# Designing an antibody Fv against a YCII-related domain-containing protein

The target is a YCII-related domain-containing protein from Alphaproteobacteria: MAKFVLTFEDARQPNSPEAGQQQMSDYRDWLAGLGDMLVMRQLVSPQTRVVTDQGVRDAGPGGIMGFLKIEAENMEAAIAFAQQWPFLAMGTMRVAEAMDVPT

The starting Fv, numbered sequentially along each chain, is: VH: QVQLVQSGAEVKKPGSSVKVSCKASGYTLDLNRANWVRQAPGQGLEWMGRVNSDVDLEDYAEKFKKRVTITADKSTSTAYMELSSLRSEDTAVYYCARYAKGSPALAYWGQGTLVTVSS VL: EIVLTQSPDFQSVTPKEKVTITCSANSALRNLYWYQQKPDQSPKLWVHGVSNLASGVPSRFSGSGSGTDFTLTINSLEAEDAATYYCHHTQKLPLTFGGGTKVEIK

Structure prediction before any mutation:
């Protein structure tokens, strides 16, 4: 078992309060399927700021919407779970293996 | 060897509340990630809800949502299920269940707690 | 809500004969779990991930299926296998169980 960080980027807002409620329901269903695999989760506000040596700007579409940390057998298993994310038609998920940092 | 040990049987009157406890008697599994399942006499298994306090998740079956509270105390490795406004149809055995580590499978089950609701 | 329908509700089977229990879902499942419960006992995880036997489960048991249709099979029934078997899913809230199949020795 290894740990993975999954980050969400969302390109579209829901068209109505009902669509927003359905998206949260689909998200909770997706999370429920992890059981004990789910280690950490965080949603963030839709506004992403980008900081470089040139200054500070808004990210525009495709900003960070949140992340999970999960436990999975390998990268292929983590990707298989990410492929079940209900919003892939409107957003993107990045999957990265977590490193153990020596002390 | 992990075992889940639940509080003892209770007899309750309609309209009252019951709080059932569930404690791990073994090692490394905590119960801040617990599910509760009940079984009425002669009936099947009915999922009531679950908690995952590590990620601030609570999910309840709609049938119980207004009457059940599932909590966990991480320091004592103990989970609780409180059911209020009891009725005779709430007479059942109540089980706590815990995921296998890193899995959605419910591998560890308590012995069950009989709650009898009668006037 | 995902509804799991088990069949049969009950079967009485001669020792050493094959037992087949089915579980049908009203929508496609990626995984399915089976639990064994004997009278006055807690459920025990029996099969996980459709076909993987839990620790200590005899090899006469097997799980199979995909999509909406799943099967638990006992190749040669032993007396200790008399129990009620439940299917279960974790794909969508609420995390429902099937209605159960009671297996008895004839």
């Amino acid at each position: 078992m290894a740990k993975f960080v999954l980050t969400f980027e969302d390109a579209r807002q829901p068209n109505s309060p009902e669509a927003g409620q359905q998206q949260m329901s689909d998200y909770r269903d997706w999370l429920a399927g992890l059981g004990d695999m789910l280690v950490m989760r965080q949603l963030v506000s839709p506004q992403t700021r980008v900081v470089t040596d040139q200054g500070v700007r808004d990210a525009g579409p495709g900003g960070i919407m949140g992340f999970l940390k999960i436990e999975a057998e390998n990268m292929e298993a983590a990707i298989a779970f990410a492929q079940q994310w209900p919003f892939l038609a409107m957003g993107t998920m990045r999957v990265a293996e977590a490193m153990d940092v020596p002390t | 060897q992990v075992q889940l040990v639940q509080s003892g049987a209770e007899v309750k009157k309609p309209g009252s509340s019951v709080k059932v406890s569930c404690k791990a008697s073994g090692y490394t599994l905590d119960l801040n990630r617990a599910n509760w399942v009940r079984q009425a006499p002669g009936q099947g298994l009915e999922w009531m809800g679950r908690v995952n306090s590590d990620v601030d998740l609570e999910d309840y079956a709609e049938k119980f949502k207004k009457r059940v509270t599932i909590t966990a105390d991480k320091s004592t490795s103990t989970a609780y299920m409180e059911l209020s406004s009891l009725r005779s149809e709430d007479t059942a055995v109540y089980y706590c269940a815990r995921y296998a580590k890193g899995s959605p499978a419910l591998a560890y089950w308590g012995q069950g707690t009989l709650v009898t609701v009668s006037s | 809500e995902i509804v799991l329908t088990q069949s049969p509700d009950f079967q009485s089977v001669t020792p050493k004969e094959k037992v087949t229990i089915t579980c049908s879902a009203n929508s496609a499942l990626r995984n399915l779990y089976w639990y064994q419960q004997k009278p006055d006992q807690s459920p025990k995880l029996w099969v996980h991930g459709v076909s993987n036997l839990a620790s200590g489960v005899p090899s006469r048991f097997s799980g199979s299926g995909s999509g909406t249709d799943f099967t638990l099979t006992i190749n040669s029934l032993e007396a200790e296998d008399a129990a009620t078997y439940y299917c279960h899913h974790t794909q969508k809230l609420p995390l429902t169980f099937g209605g159960g199949t009671k297996v008895e020795i004839k």

None of these binders has been made or tested, so every structure and binding effect below is a computed prediction.

## CDR loops around the target's Asp36

True or false: VH Tyr99Leu strengthens predicted binding to the target. False; predicted binding gets much weaker. In the starting design, this CDR-H3 tyrosine lies against the target's loop residues Gly35 and Asp36. With leucine, the Fv cannot be reliably placed on the target. A flat ring may cover this stretch of backbone in a way that a shorter, branched side chain cannot. The starting design remains the template, meaning the best design so far, on which each variant is built.

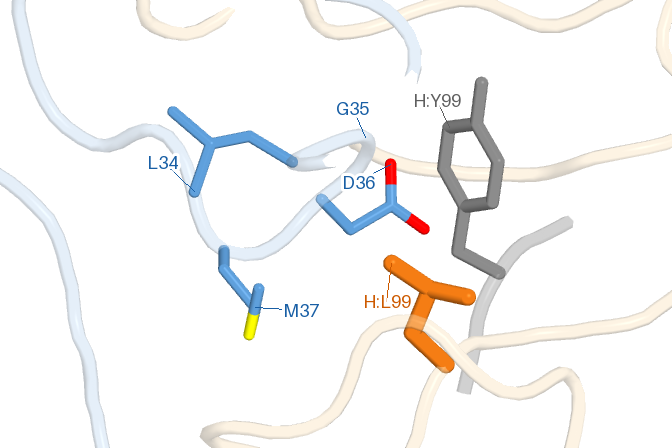
VH Tyr99Leu beside target Leu34, Gly35, Asp36 and Met37, with the old side chain in gray, the new one in orange and target residues in blue. The close-ups each come from a single predicted structure, whose polar contacts are dashed; only those that persist from model to model count as bonds in the text.

What is the predicted effect on binding of VH Arg33Lys together with VL Arg30His? Positive. In CDR-H1, VH Arg33 forms a salt bridge with target Asp36 and hydrogen-bonds to the backbone of Asp36 and Leu38. Lysine gives up those hydrogen bonds but keeps the salt bridge and rests against Asp36. In CDR-L1, VL His30 touches target Gln84 just as the arginine does. The contacts do not show which swap helps, and both enter the template.

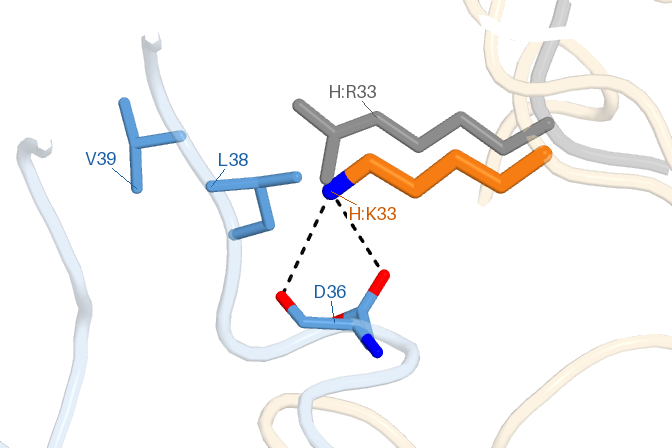
VH Arg33Lys near target Asp36, Leu38 and Val39.

Which way is VH Leu106Ile expected to shift affinity? Upward; affinity likely rises. Neither side chain at this CDR-H3 position makes steady contact with the target, but nearby VH Pro104 now meets target Met37. Isoleucine branches closer to the backbone than leucine, which may settle the loop into a better-fitting shape. The swap is carried forward.

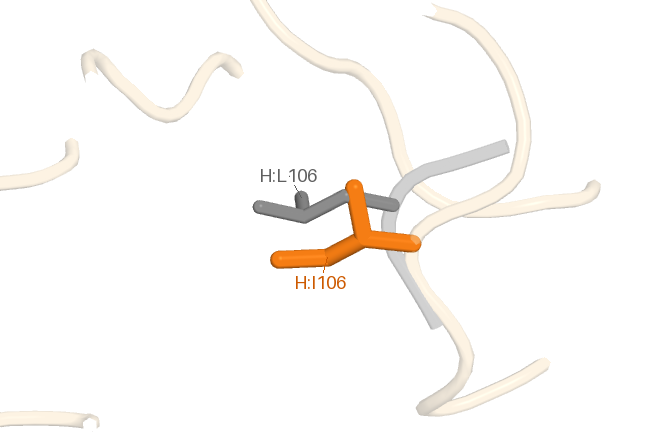
VH Leu106Ile, with no target residue close enough to be drawn.

Does the VH Asn52Asp variant enhance modelled binding? Yes, it does. Both residues at this CDR-H2 position only graze target Gly35 and Leu38, and the changes appear elsewhere. VH Lys33 trades its salt bridge with Asp36 for a hydrogen bond to the Leu38 backbone, while VL Thr90 loses a backbone hydrogen bond with target Gly33. The new negative charge may help position the lysine, although this exchange of contacts does not clearly explain the gain. VH Asp52 joins the template.

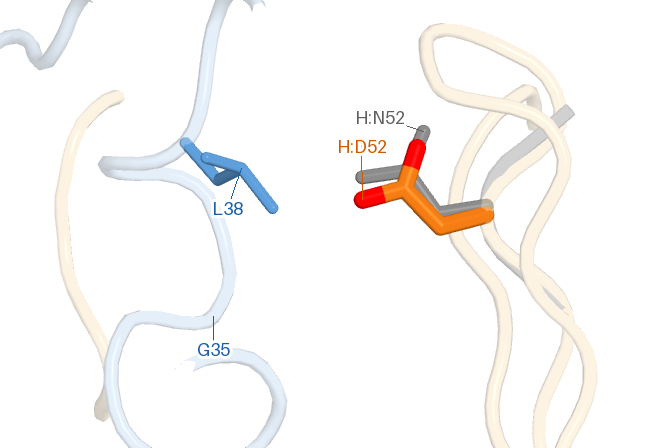
VH Asn52Asp next to target Gly35 and Leu38.

## The target's helix and the rim of the site

True or false: combining VH Lys33His with VL Leu93Arg strengthens predicted binding. False; it weakens sharply, and the modelled complex becomes uncertain. In the template, VH Lys33 reaches target Asp36 and Leu38. VL Leu93, in CDR-L3, sits against the target helix at Arg28, Asp29 and Ala32, with its backbone hydrogen-bonded to Asp29. Histidine is shorter than lysine and usually neutral, while the new arginine would bring a positive charge close to Arg28. Either could be responsible, and neither is kept.

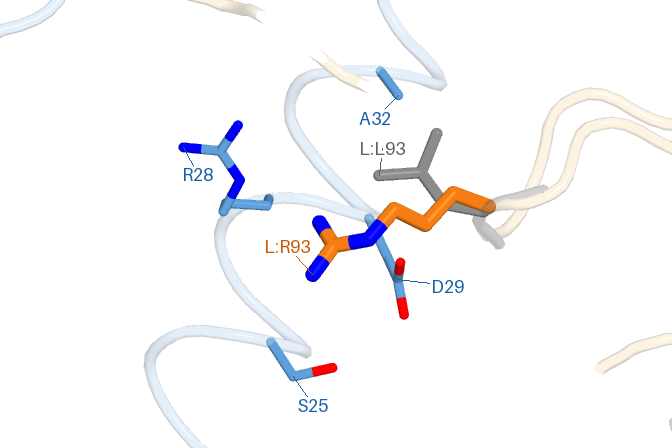
VL Leu93Arg, overlaid on the template's pose, with target Ser25, Arg28, Asp29 and Ala32.

What verdict describes the computed effect of VL Thr90Ile on binding? Neutral. The CDR-L3 threonine only brushes target Ala32 and Gly33, whereas isoleucine makes firmer contact with Gly33. A little more nonpolar surface against a glycine seems to add nothing appreciable, and the template keeps its threonine.

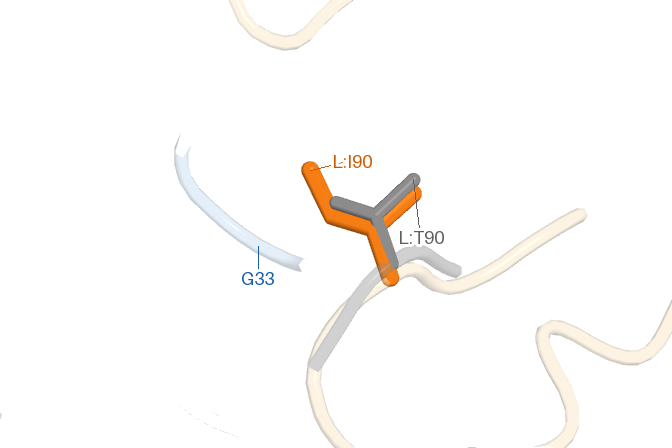
VL Thr90Ile beside target Gly33.

In which direction does VH Gly102His move predicted affinity? Downward; affinity likely drops. The CDR-H3 glycine hydrogen-bonds through its backbone to target Asp36. Histidine retains that bond, touches Met1 and Glu71, and adds a hydrogen bond to Glu71, so the contacts alone do not account for the decline. The loop may need glycine's small size or backbone freedom more than it needs extra contacts. Glycine stays.

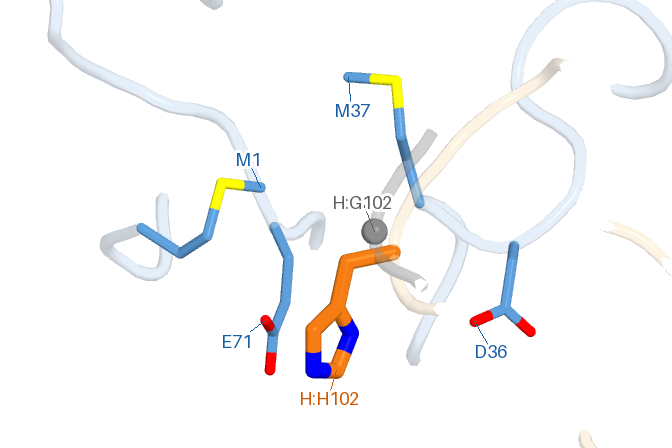
VH Gly102His among target Met1, Asp36, Met37 and Glu71.

Is VL Ser51Thr expected to enhance binding? No, predicted binding is essentially unaltered. This CDR-L2 position has no lasting contact with the target in either form. The swap preserves the hydroxyl and adds a methyl group that apparently has nothing to bind, and it is not adopted.

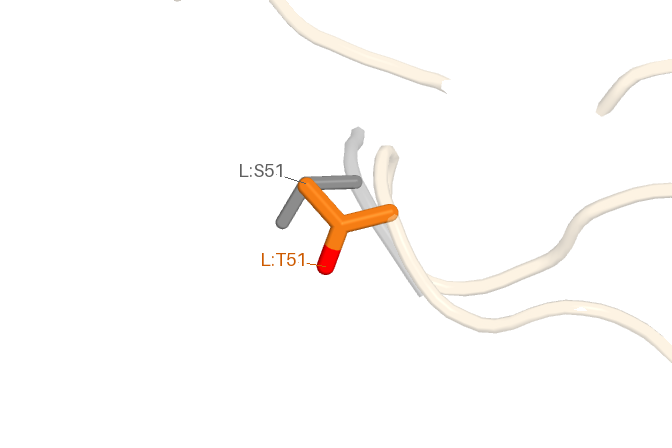
VL Ser51Thr, with no target residue near enough to be shown.

## The target's strand and the neighboring loops

True or false: VH Val55Leu tightens modelled binding. False; it gets weaker. The CDR-H2 valine nestles against target Leu38, Met40 and Arg41, and its backbone hydrogen-bonds to Arg41. Leucine keeps that bond, but its side chain meets Leu38 and Val39 instead. VH Asp56 also loses its backbone hydrogen bond to Arg41, and VH Leu57 loses contact with target Leu31. The longer side chain probably nudges the loop out of its fit along the strand, so the template retains valine.

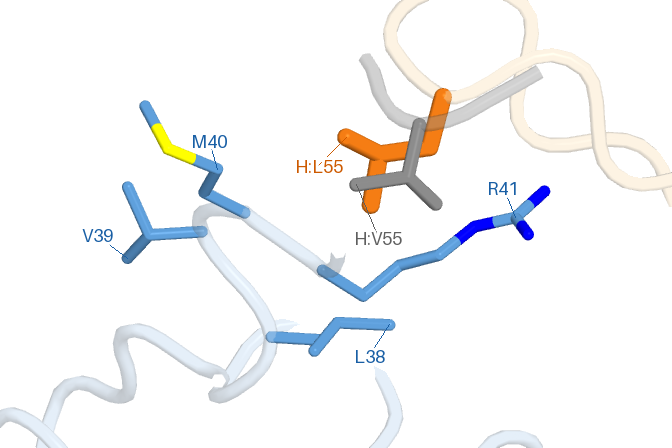
VH Val55Leu against target Leu38, Val39, Met40 and Arg41.

What, is the expected effect of pairing VH Arg50Trp with VH Gly102Pro? Negative, and strongly so. In the template, Arg50 of CDR-H2 contacts target Ala32, and the Gly102 backbone bonds to target Asp36. The variant has no dependable binding geometry. Tryptophan replaces a flexible, charged side chain with a bulky ring, and proline restricts a backbone that glycine leaves free. Their effects cannot be separated here, and both are dropped.

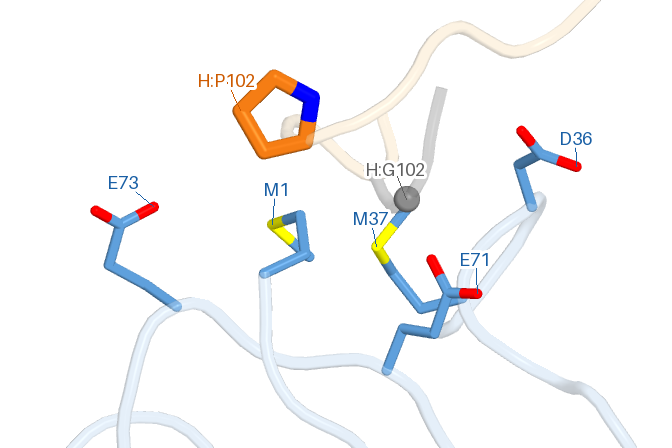
VH Gly102Pro near target Met1, Asp36, Met37, Glu71 and Glu73.

Where does predicted affinity go with VH Gly102Phe plus VL Leu93Val? Downward, by a large margin. It is unclear how this variant would sit on the target, so neither the glycine's bond to Asp36 nor the leucine's contacts with the helix can be followed into it. Phenylalanine may crowd CDR-H3, in keeping with the histidine result, and valine may be too short to cover target Arg28, Asp29 and Ala32. The blame cannot be divided, and the template is unchanged.

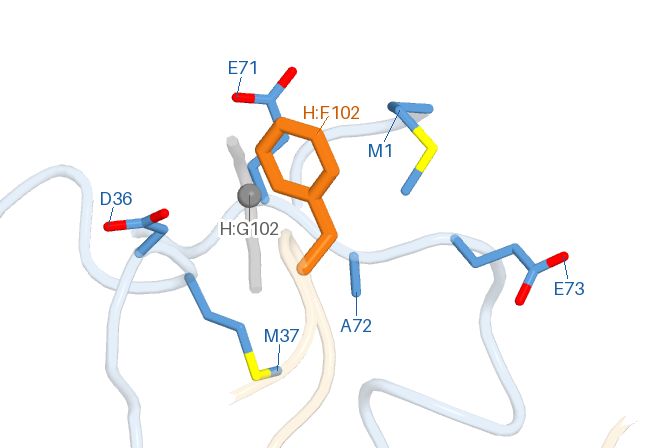
VH Gly102Phe with target Met1, Asp36, Met37, Glu71, Ala72 and Glu73.

Does the VH Lys33Ser variant improve computed binding? No, it reduces it greatly, leaving no trustworthy model of the complex. Lysine lies along target Asp36 and donates a hydrogen bond to the Leu38 backbone, and serine has neither its reach nor its charge. Because this swap comes alone, it shows that the position matters. Arginine and lysine both support a modelled interface while the histidine and serine variants do not, which suggests a need for a long, positive side chain. Lysine stays.

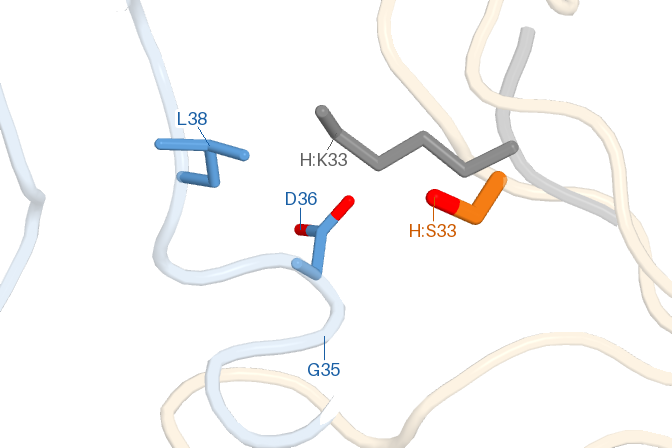
VH Lys33Ser, overlaid on the template's pose, with target Gly35, Asp36 and Leu38.

## CDR-H2, CDR-H3 and CDR-L2

True or false: VH Asp56Asn strengthens predicted binding. False; it is essentially unchanged. This CDR-H2 residue hydrogen-bonds to target Arg41 through its backbone, and asparagine does the same. The side chain's negative charge therefore seems to contribute little. The template keeps aspartate.

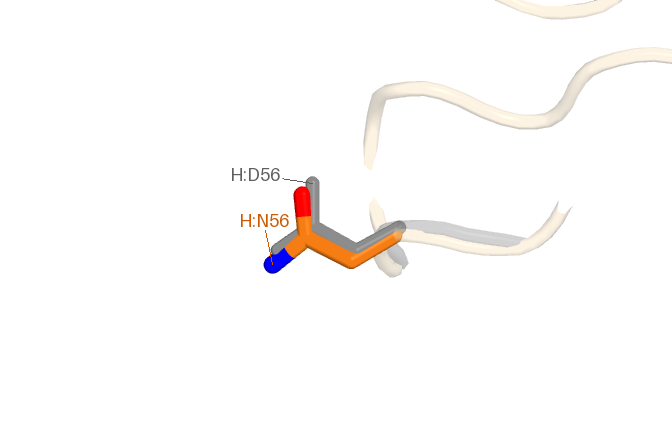
VH Asp56Asn, with no target residue close enough to be drawn.

How do VH Arg50Pro and VH Asp54Gly together affect modelled binding? Negatively, and the drop is large. Proline loses the arginine's contact with target Ala32, while position 54 has no steady target contact before or after. Farther away, VH Leu57 parts from target Arg41, and VH Arg98 loses its salt bridge with target Asp36. Both swaps alter backbone flexibility, so either may reshape CDR-H2 and disturb the wider fit. Neither is carried forward.

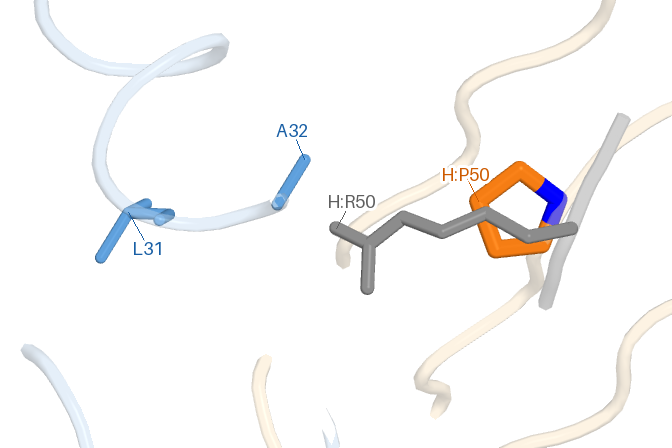
VH Arg50Pro near target Leu31 and Ala32.

Which way should affinity shift with VH Tyr99Phe and VH Gly102Arg combined? Downward; a steep fall is predicted. Phenylalanine preserves the tyrosine's contacts with target Gly35 and Asp36. Arginine touches target Met1, but the backbone bonds from VH positions 102 and 103 to Asp36 disappear. VH Pro104 moves from target Met37 to Gly33, and VH Arg50 leaves Ala32. This rearrangement casts suspicion on the loss of glycine, although the missing tyrosine hydroxyl may also matter. The template takes neither swap.

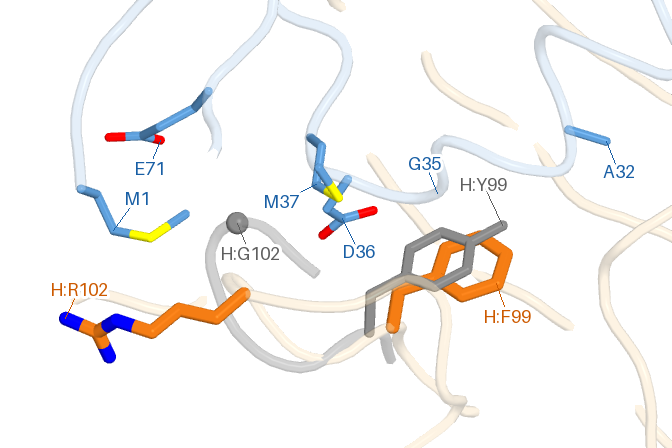
VH Tyr99Phe and Gly102Arg with target Met1, Ala32, Gly35, Asp36, Met37 and Glu71.

Does the VL Val50Thr variant enhance predicted binding? No, it stays about the same. Threonine is close to valine in shape but more polar, and neither engages the target steadily from this CDR-L2 position. As with its neighbor VL Ser51, a conservative change away from the contact surface seems to matter little. Valine remains.

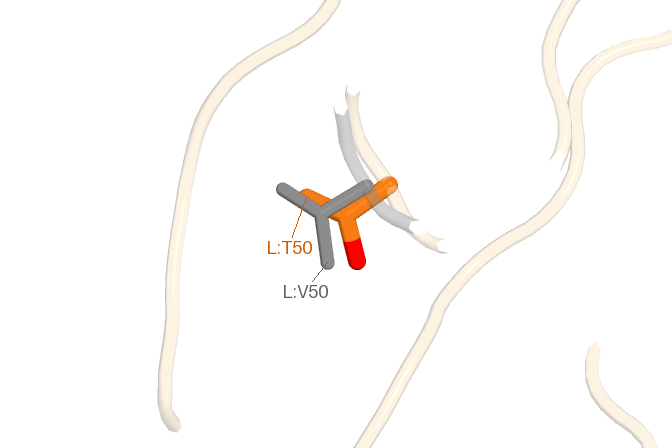
VL Val50Thr, with no target residue near enough to be shown.

True or false: VH Asp52Glu strengthens computed binding. False; there is little change. Glutamate keeps the negative charge and, like aspartate, only skims target Gly35 and Leu38. VL Thr90 regains its backbone hydrogen bond with target Gly33, while VH Val55 loses its side-chain contact with Arg41. These shifts may offset each other, and the template keeps aspartate.

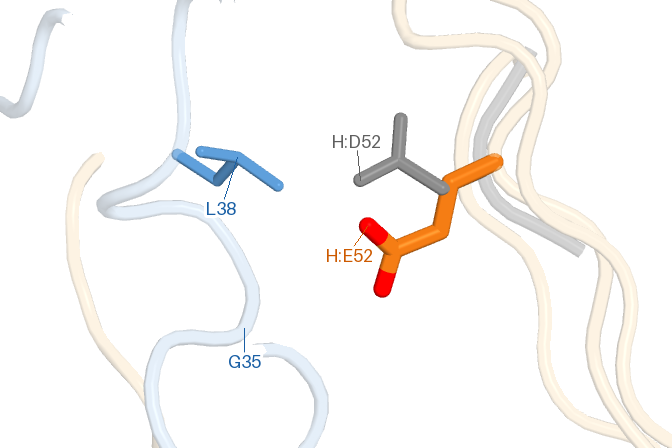
VH Asp52Glu next to target Gly35 and Leu38.

## What this target wants from a binder

The best design carries VH Arg33Lys, Asn52Asp and Leu106Ile together with VL Arg30His. It is predicted to bind far better than the starting Fv, and its interface is modelled with confidence.

Its sequence is: VH: QVQLVQSGAEVKKPGSSVKVSCKASGYTLDLNKANWVRQAPGQGLEWMGRVDSDVDLEDYAEKFKKRVTITADKSTSTAYMELSSLRSEDTAVYYCARYAKGSPAIAYWGQGTLVTVSS VL: EIVLTQSPDFQSVTPKEKVTITCSANSALHNLYWYQQKPDQSPKLWVHGVSNLASGVPSRFSGSGSGTDFTLTINSLEAEDAATYYCHHTQKLPLTFGGGTKVEIK

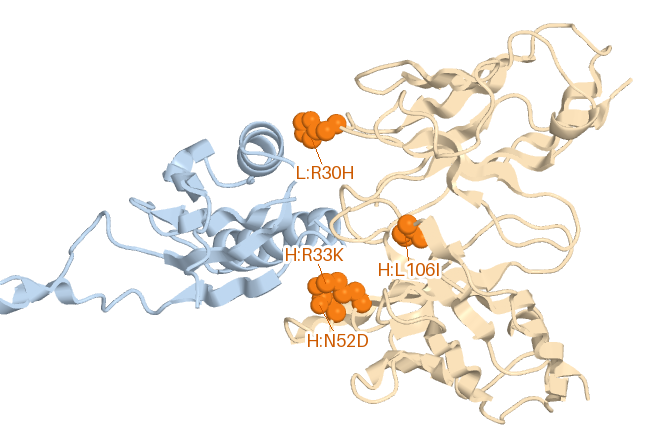
The whole final complex, with the target in pale blue, the binder in pale orange and the side chains that differ from the start as orange spheres.

The predictions favor a binder that closely surrounds the target's loop from Gly35 to Leu38. That calls for a long, positive side chain at VH 33 and a salt bridge from VH Arg98 to Asp36. VH 99 appears to need a ring, with tyrosine the best-supported choice. VH Gly102 and Ser103 hold Asp36 through their backbones, and VH Pro104 rests against Met37. Isoleucine at VH 106 and an acidic residue at VH 52 seem to help indirectly.

Along the target's strand, the models favor compact valine at VH 55, with backbone bonds from VH 55 and 56 to Arg41 and with VH Leu57 against Leu31 and Arg41. On the helix, VH Arg50 meets Ala32, VH Glu58 and Asp59 engage Arg28, and VL Lys92 and Leu93 cover the area around Asp29. VL His30 reaches Gln84. These helix contacts are less well tested, since their residues change only in paired swaps or not at all.

The predictions argue against shortening VH 33, putting leucine at VH 55 or 99, or adding a side chain at VH 102, even one that makes new contacts. Replacing VH Arg50 or VL Leu93 also looks risky. The modest swaps tried at VH 56 and at VL 50, 51 and 90 are tolerated but bring no expected gain.